The target was an NAD(P)H-dependent oxidoreductase from Alphaproteobacteria, with the sequence: MGKVLVLYAHPNPNQSKINRHMALAGNALDHVQVRDLYESYPDFHVDAAAEQKSLKEAQVVVFQFPIYWFNAPSIIREWQDTVLSRGFAFGPGGTALQGKRFMLAVTTGGGKPSYAEGQPHGAPIEDYLRTFEQTARFCGMNLLEPFIVQGVGSMTAKDVDDTLEAYKTRLSMIARETS

The starting design was a 75-residue minibinder: MSEELRSLWRRIRKLRARVALYAPDDPDLAAQVARAMELAAQNRIEEGTRLVMEVARPVFRRARELFWLPPPDDP

In silico complex, binder last:
Amino acid sequence: MGKVLVLYAHPNPNQSKINRHMALAGNALDHVQVRDLYESYPDFHVDAAAEQKSLKEAQVVVFQFPIYWFNAPSIIREWQDTVLSRGFAFGPGGTALQGKRFMLAVTTGGGKPSYAEGQPHGAPIEDYLRTFEQTARFCGMNLLEPFIVQGVGSMTAKDVDDTLEAYKTRLSMIARETS
Amino acid sequence: MSEELRSLWRRIRKLRARVALYAPDDPDLAAQVARAMELAAQNRIEEGTRLVMEVARPVFRRARELFWLPPPDDP
């Protein structure tokens, strides 16, 4: 069983129950470690050495966050700038991430129909994930299919339960496949 | 001064500025910032860092609540 590192970022978790519940569900699984980035770094002082150690130990890296401004919450960008350094993640000698698998686990408030050309959110959600995928690819990681949850604002309790079960299943399968 | 102590003072300075801006009339937060400064002055880096993080959570949460706008994909 490979180690799955979930980097979870929600700036106001009490205002979005699905991402917080996804993080709790993931953290309950064997071989899955969830790191709450806003909890770990409330003043945005990211510990690059600690994060790099966790990355070295993981076979799969997951970014889990709500889509904010068609992008990630700001701690994700700070983490990337601080942790993905020359000589670690890229450049000469920077091979630490090569061959690891990378997955995005993202949520949107707007539903899938709104994420289309000519609709309020402009494009399919996949178009907004490309920069994260290119960053992972540039660091030598292999992309997994993203886990995408759209329309969070209109989810029923059954929708939430089904989503959490699917997420747990997905993380468990990924952990088994890396061993 | 060690890099760890220099870093702690930088974080205390940032936290003090945020308390003054977002919670200027909160004496408990002001006292906690003063305590973090005392710990740093005593070279008690781990304790000072821990206190900075404990104080930062509610202060930065308040800042996000005051200035965070709903993301454009909110329904």
């Amino acid at each position: 069983m490979g180690k799955v590192l979930v980097l979870y970022a929600h700036p106001n978790p009490n205002q979005s129950k699905i991402n917080r519940h996804m993080a709790l569900a993931g953290n309950a699984l064997d071989h899955v470690q969830v790191r709450d980035l806003y909890e770990s770094y409330p003043d945005f002082h990211v510990d690059a050495a600690a994060e790099q150690k966790s990355l070295k130990e993981a076979q799969v890296v997951v970014f889990q966050f709500p889509i904010y401004w068609f992008n990630a919450p700001s701690i994700i960008r700070e983490w990337q700038d601080t942790v993905l350094s020359r000589g670690f993640a890229f450049g000469p000698g920077g091979t630490a991430l090569q061959g690891k698998r990378f997955m995005l686990a993202v949520t949107t408030g707007g539903g899938k129909p709104s994420y289309a050309e000519g609709q309020p959110h402009g494009a399919p959600i996949e178009d907004y994930l490309r920069t994260f995928e290119q960053t992972a690819r540039f660091c030598g990681m292999n992309l997994l299919e993203p886990f995408i949850v759209q329309g969070v604002g209109s989810m029923t309790a059954k929708d939430v339960d089904d989503t959490l079960e699917a997420y747990k299943t997905r993380l468990s399968m990924i952990a088994r496949e890396t061993s | 001064m060690s890099e760890e102590l220099r870093s702690l003072w930088r974080r205390i300075r940032k936290l003090r500025a945020r308390v003054a801006l977002y919670a200027p009339d909160d004496p408990d937060l002001a006292a906690q910032v003063a305590r973090a400064m005392e710990l740093a002055a005593q070279n008690r880096i781990e304790e000072g860092t821990r206190l900075v993080m404990e104080v930062a959570r509610p202060v930065f949460r308040r800042a996000r609540e005051l200035f965070w706008l709903p993301p454009p994909d909110d329904p």

The site had two main parts. Binder helices 1 and 3 lay against target Pro11 and the stretch from Tyr38 to His45, which included the acidic Glu39 and Asp43. The binder's C-terminal loop ran past target Tyr68 and Trp69 toward Gly109. All structures and binding outcomes described here were computed, and none was measured. Each candidate was compared with the template, the best design up to that point.

In the starting binder, D74A+P75D boosted predicted binding. Binder Pro75 had only grazed target Gly109, whereas Asp75 hydrogen-bonded to target His10, Ser16 and Thr107 and to the backbone of Lys17, Ile18 and Asn19. Consecutive backbone amides can cradle a carboxylate, which probably suited aspartate to this spot. Binder Ala74 rested against target Tyr68, where Asp74 had found no lasting partner. The replacements were not tested separately, and both entered the template.

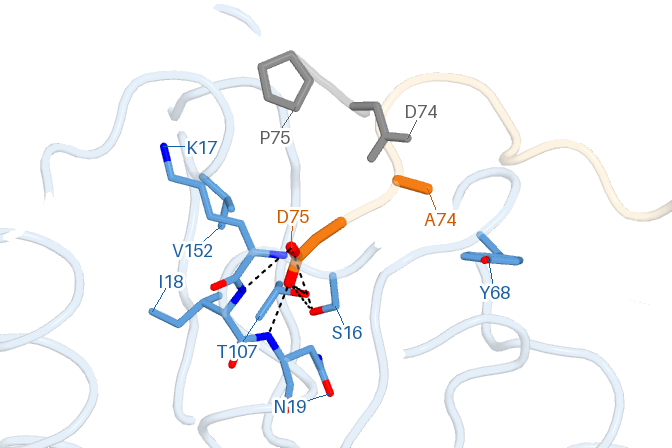
D74A+P75D is shown with the old binder laid onto the new pose, old side chains in gray, new ones in orange, and target residues, including Ser16 to Asn19, Tyr68 and Thr107, in blue. Only one of the repeated predictions is pictured each time, with dashes for its possible hydrogen bonds; a bond that most other predictions lack is treated as absent in the text.

For the R11M+D75N variant, the interface was predicted to bind far worse. Binder Arg11 had formed a salt bridge with target Asp43 and leaned on His45. Methionine removed that positive charge, while asparagine neutralized the side chain at binder position 75. The candidate could not be placed reliably on the target, so its contacts were unknown, and either loss could have mattered.

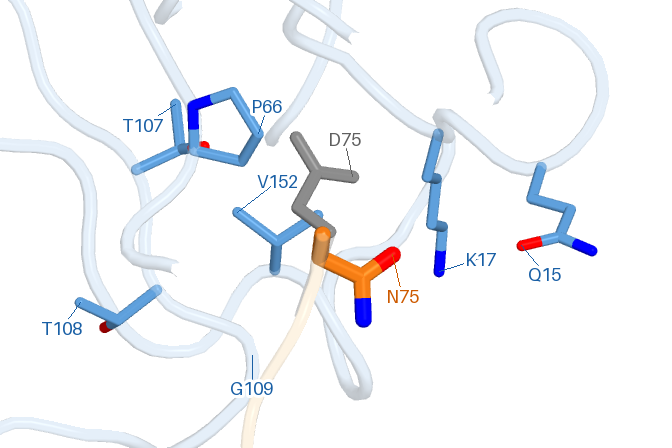
D75N is shown near target Lys17, Thr107 and Val152.

The W68V+D75L mutant looked like a step backward in the predictions. In the template, binder Trp68 lay against target Pro11, Tyr38 and Phe44, but the smaller valine held no stable contact. Binder Leu75 still touched target Val152, yet lost the hydrogen bonds to Ser16 through Asn19. Both lost aromatic packing and lost polar bonding plausibly contributed.

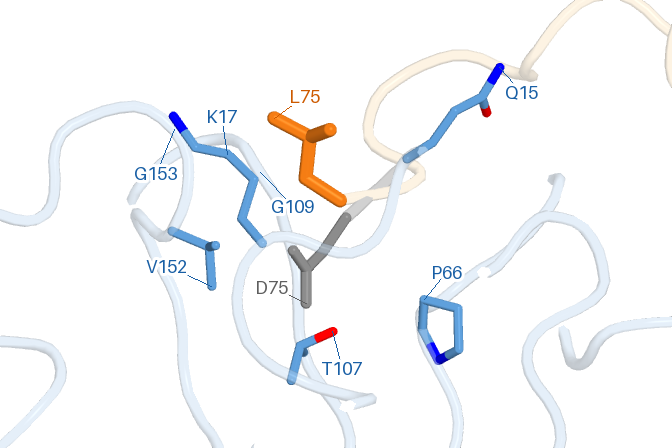
D75L is shown with target Lys17, Thr107, Gly109 and Val152.

Taken on its own, R11S appeared to disfavor modelled binding strongly. No dependable bound arrangement emerged. Serine is short and uncharged, and could hardly have reproduced arginine's salt bridge to target Asp43 or its packing against His45. This single replacement suggested that binder Arg11 anchored helix 1.

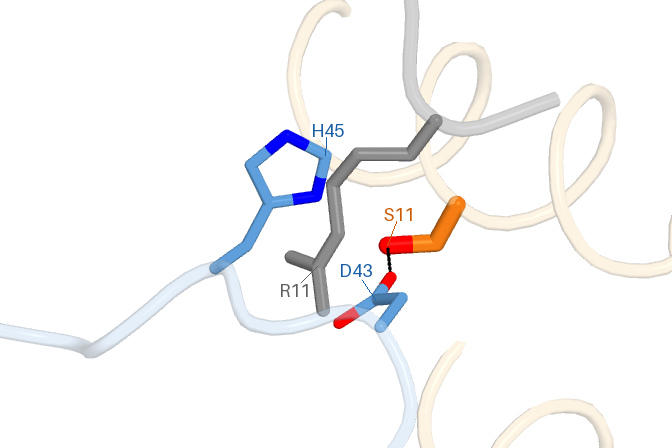
R11S is shown opposite target Asp43 and His45.

In this binder, R11Q+M53A sharply reduced predicted binding. Glutamine offered length and polarity but no charge to pair with target Asp43, and alanine cut back a helix 3 side chain that had touched target Pro42. Placement was again too uncertain to read contacts. The result fitted a need for binder Arg11, although M53A may have added to the cost.

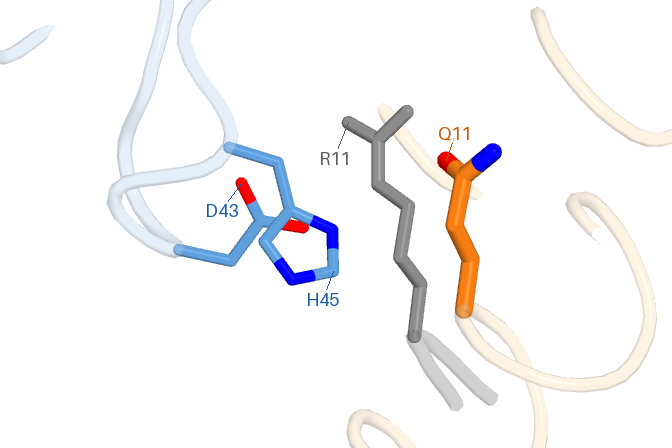
R11Q is shown beside target Asp43 and His45.

For the S7T+M53V variant, the interface was predicted to bind better. Binder Thr7 brushed target His45, with which Ser7 had no persistent contact in the template, and binder Val53 kept methionine's contact with target Pro42. Elsewhere, binder Glu65 lost a backbone hydrogen bond to target Asn12, and binder Trp68 lost touch with target Tyr38. These contacts did not explain the gain. Both replacements were carried forward.

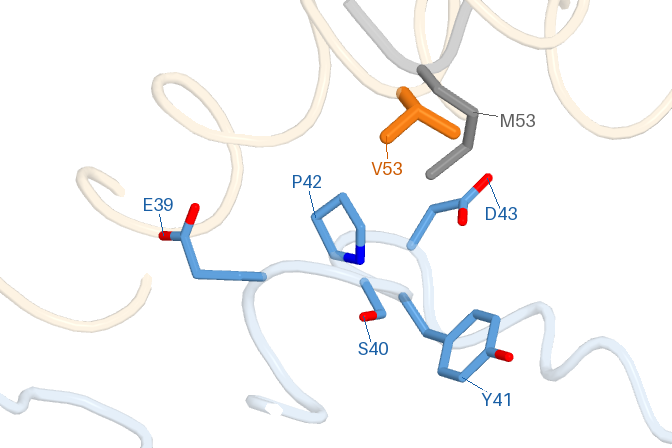
M53V is shown against target residues Glu39 through Asp43.

The T7H+D73E mutant looked like a setback for computed binding. Binder His7 sat more fully against target His45. Binder Glu73 retained hydrogen bonds to target Gly109, Gly110 and His121, but gave up aspartate's hydrogen bond to Tyr115 and its packing against Tyr115 and His121. With charge conserved, the extra methylene may have fitted poorly, though a penalty from histidine could not be excluded.

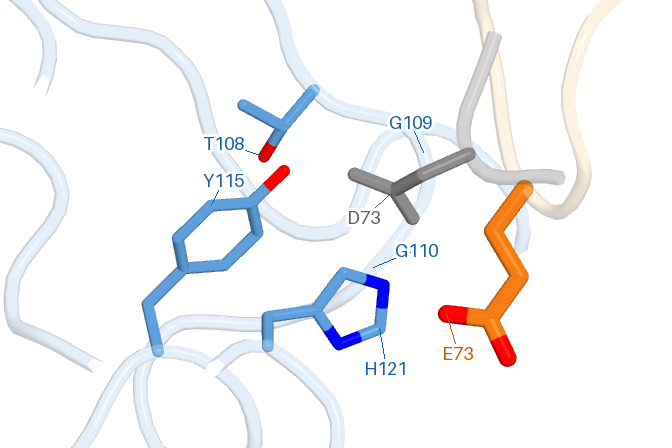
D73E is shown among target Gly109, Gly110, Tyr115 and His121.

Taken as a pair, E65Q+D75F appeared to disfavor predicted binding. Binder Glu65 had only skimmed target Asn12 and Asn14, so glutamine gave up little visible contact. Binder Phe75, however, exchanged aspartate's whole hydrogen-bond network for a glancing contact with target Gly109. That seemed the likelier cause, since a phenyl ring is a poor partner for backbone amides.

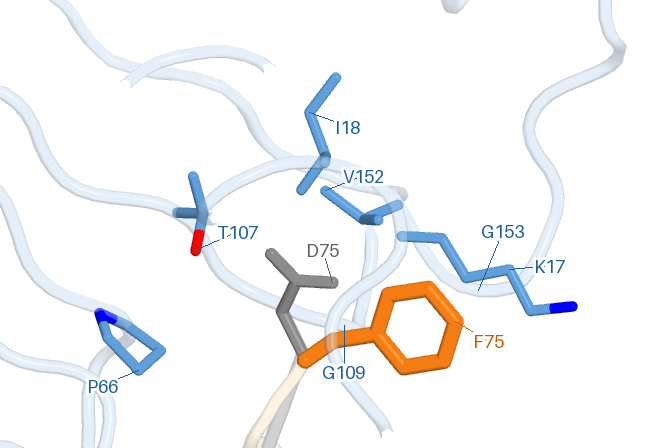
D75F is shown near target Lys17, Ile18, Thr107 and Gly109.

In this binder, R57V+D73Q greatly reduced expected binding. Binder Val57, on helix 3, still met target Pro42 but lacked arginine's salt bridge and hydrogen bond to Glu39. Binder Gln73 kept the backbone pairing with target Gly109 while losing hydrogen bonds to Gly110, Tyr115 and His121, and neighboring binder Pro72 came away from target Trp69. Disturbing both parts of the site at once may have accounted for the size of the drop.

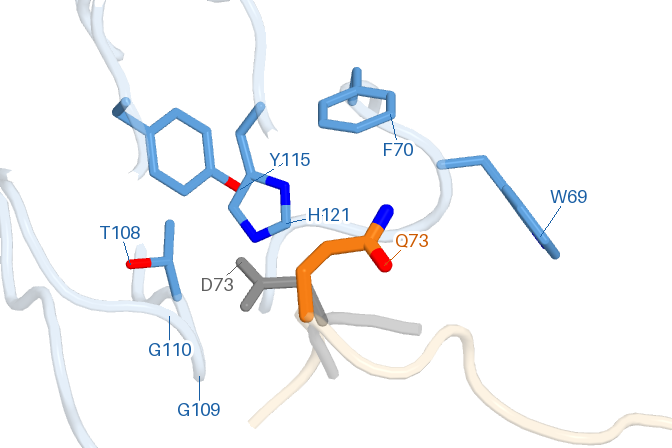
D73Q is shown with target Trp69, Gly109, Gly110, Tyr115 and His121.

For the R61L+R64M variant, the interface was predicted to bind about as well as before. Binder position 61 lost a salt bridge to target Glu39, and position 64 lost a hydrogen bond to the backbone of target Pro11, although methionine still lay against that ring. Binder Lys14 and Phe60 left target Asp43, with Phe60 gaining target Pro11 and Tyr38. New nonpolar packing perhaps offset the polar losses. The template was unchanged.

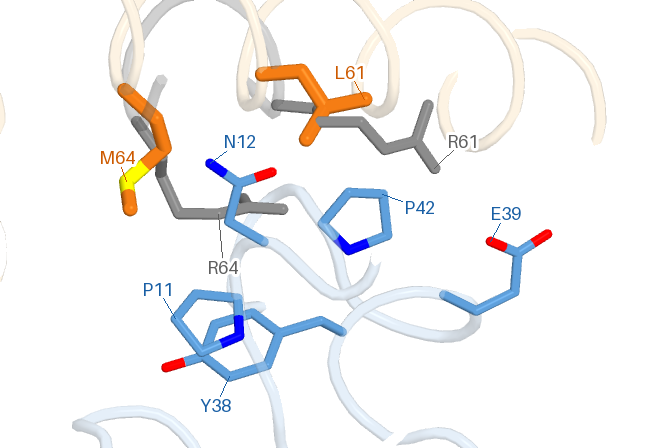
R61L+R64M is shown facing target Pro11, Asn12, Tyr38 and Glu39.

The F60V+P71L mutant looked like a step backward in modelled binding. Binder Phe60 had covered target Pro42 and Asp43, whereas valine scarcely reached Pro42, and binder Lys14 lost its hydrogen bond to the Asp43 backbone. In the binder loop, Leu71 kept target Trp69 but lost Tyr68. Reduced packing, or greater flexibility without proline, could have been responsible.

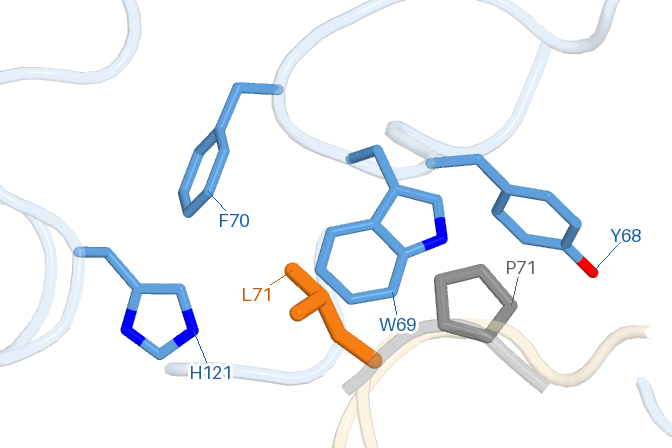
P71L is shown beside target Tyr68, Trp69, Phe70 and His121.

Taken on its own, R18A appeared to favor predicted binding. Neither arginine nor alanine at this position on binder helix 1 engaged the target consistently, although binder Trp68 regained contact with target Tyr38. The effect was presumably indirect, perhaps reflecting alanine's preference for helices, as local contacts offered no explanation. Ala18 joined the template.

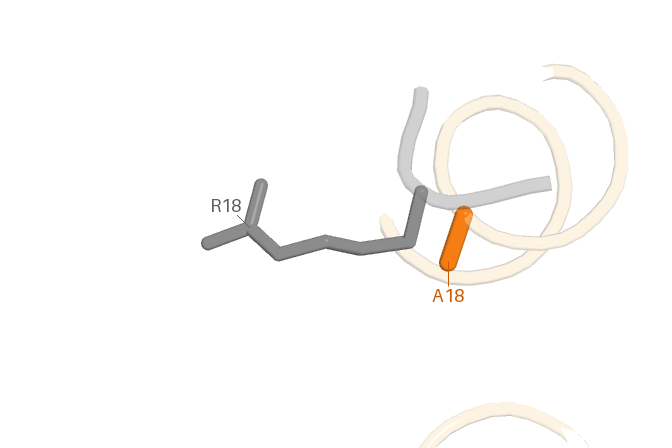
R18A is shown with no target residue near enough to be drawn.

In this binder, R64N+D75H reduced computed binding. Binder Asn64 preserved the hydrogen bond to the backbone of target Pro11 but not arginine's packing against Pro11 and Tyr38. Binder Trp68 also left those residues, and binder Phe60 left target Pro42. Binder His75 lost the bonds to target Ser16 through Asn19 and Thr107, suggesting that a polar ring could not stand in for a compact carboxylate.

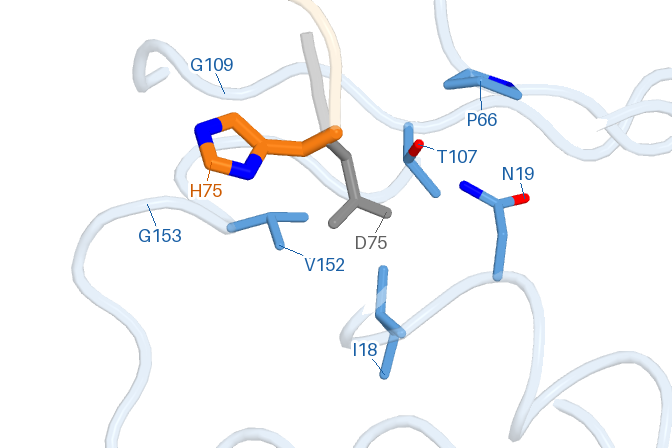
D75H is shown near target Ile18, Asn19, Thr107 and Val152.

For the P72F variant, the interface was predicted to bind much as the template did. Binder Phe72 maintained proline's contact with target Trp69 and also reached Phe70 and His121. The added surface may have been balanced by the loss of proline's rigidity, and Pro72 was retained.

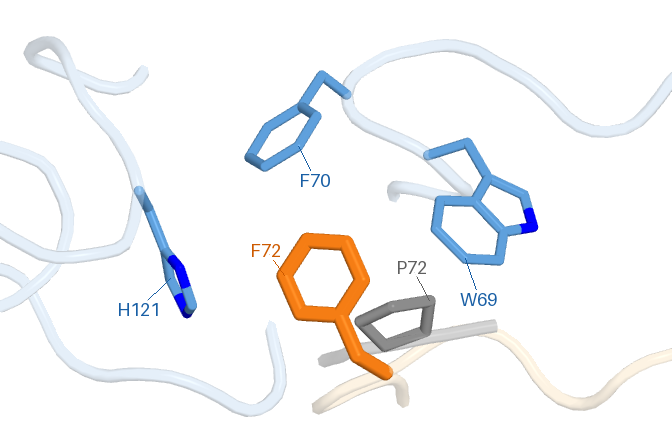
P72F is shown against target Trp69, Phe70 and His121.

The A63G+W68F mutant looked like an improvement in predicted binding. Binder position 63, on helix 3, made no regular target contact before or after. Binder Phe68 stayed on target Pro11 and exchanged Tyr38 for target Tyr68, while binder Asp73 lost its contacts with target Tyr115. The smaller aromatic ring may have fitted better, but its effect was not separated from that of glycine. Both replacements were kept.

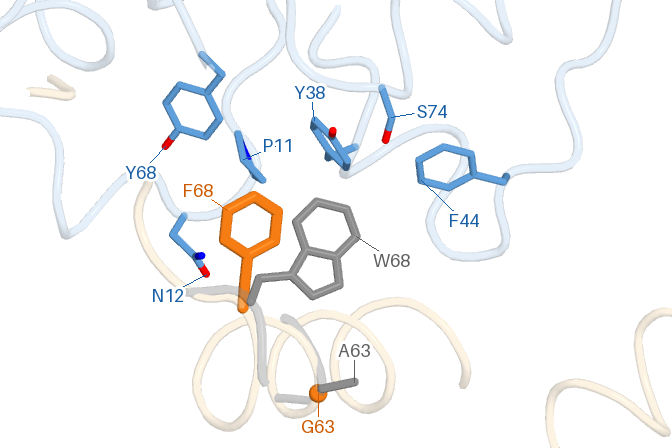
A63G+W68F is shown with target Pro11, Tyr38, Phe44 and Tyr68.

This candidate was the best overall. It carried S7T+R18A+M53V+A63G+W68F+D74A+P75D, had a confidently modelled interface, and was predicted to bind far better than the starting design.

Its sequence was: MSEELRTLWRRIRKLRAAVALYAPDDPDLAAQVARAMELAAQNRIEEGTRLVVEVARPVFRRGRELFFLPPPDAD

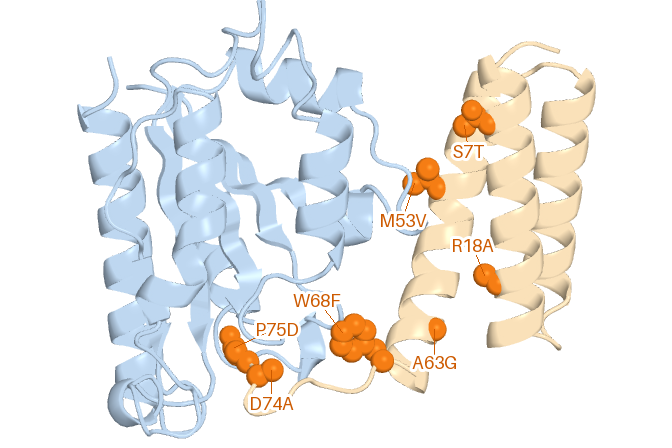
The final complex is shown with the target in pale blue, the binder in pale orange, and side chains that differ from the start as orange spheres.

The predictions favored a binder with two charged anchors: Arg11 against target Asp43 and His45, and Asp75 beside target Ser16 through Asn19 and Thr107. Every candidate that replaced either fared worse, although only position 11 was tested alone. Paired replacements also supported keeping binder Arg57 opposite target Glu39 and the short Asp73 beside target Gly109 and Gly110.

Around these polar contacts, the favored design used nonpolar packing: binder Val53, Ala56 and Phe60 around target Pro42, an aromatic binder residue 68 on target Pro11, and binder Pro71, Pro72 and Ala74 along target Tyr68 and Trp69. Binder positions 61, 64 and 72 tolerated the hydrophobic replacements tried, without gain. The predictions argued against neutralizing the anchors, placing bulky side chains at binder position 75, or shrinking the binder's aromatic residues 60 and 68 to valine.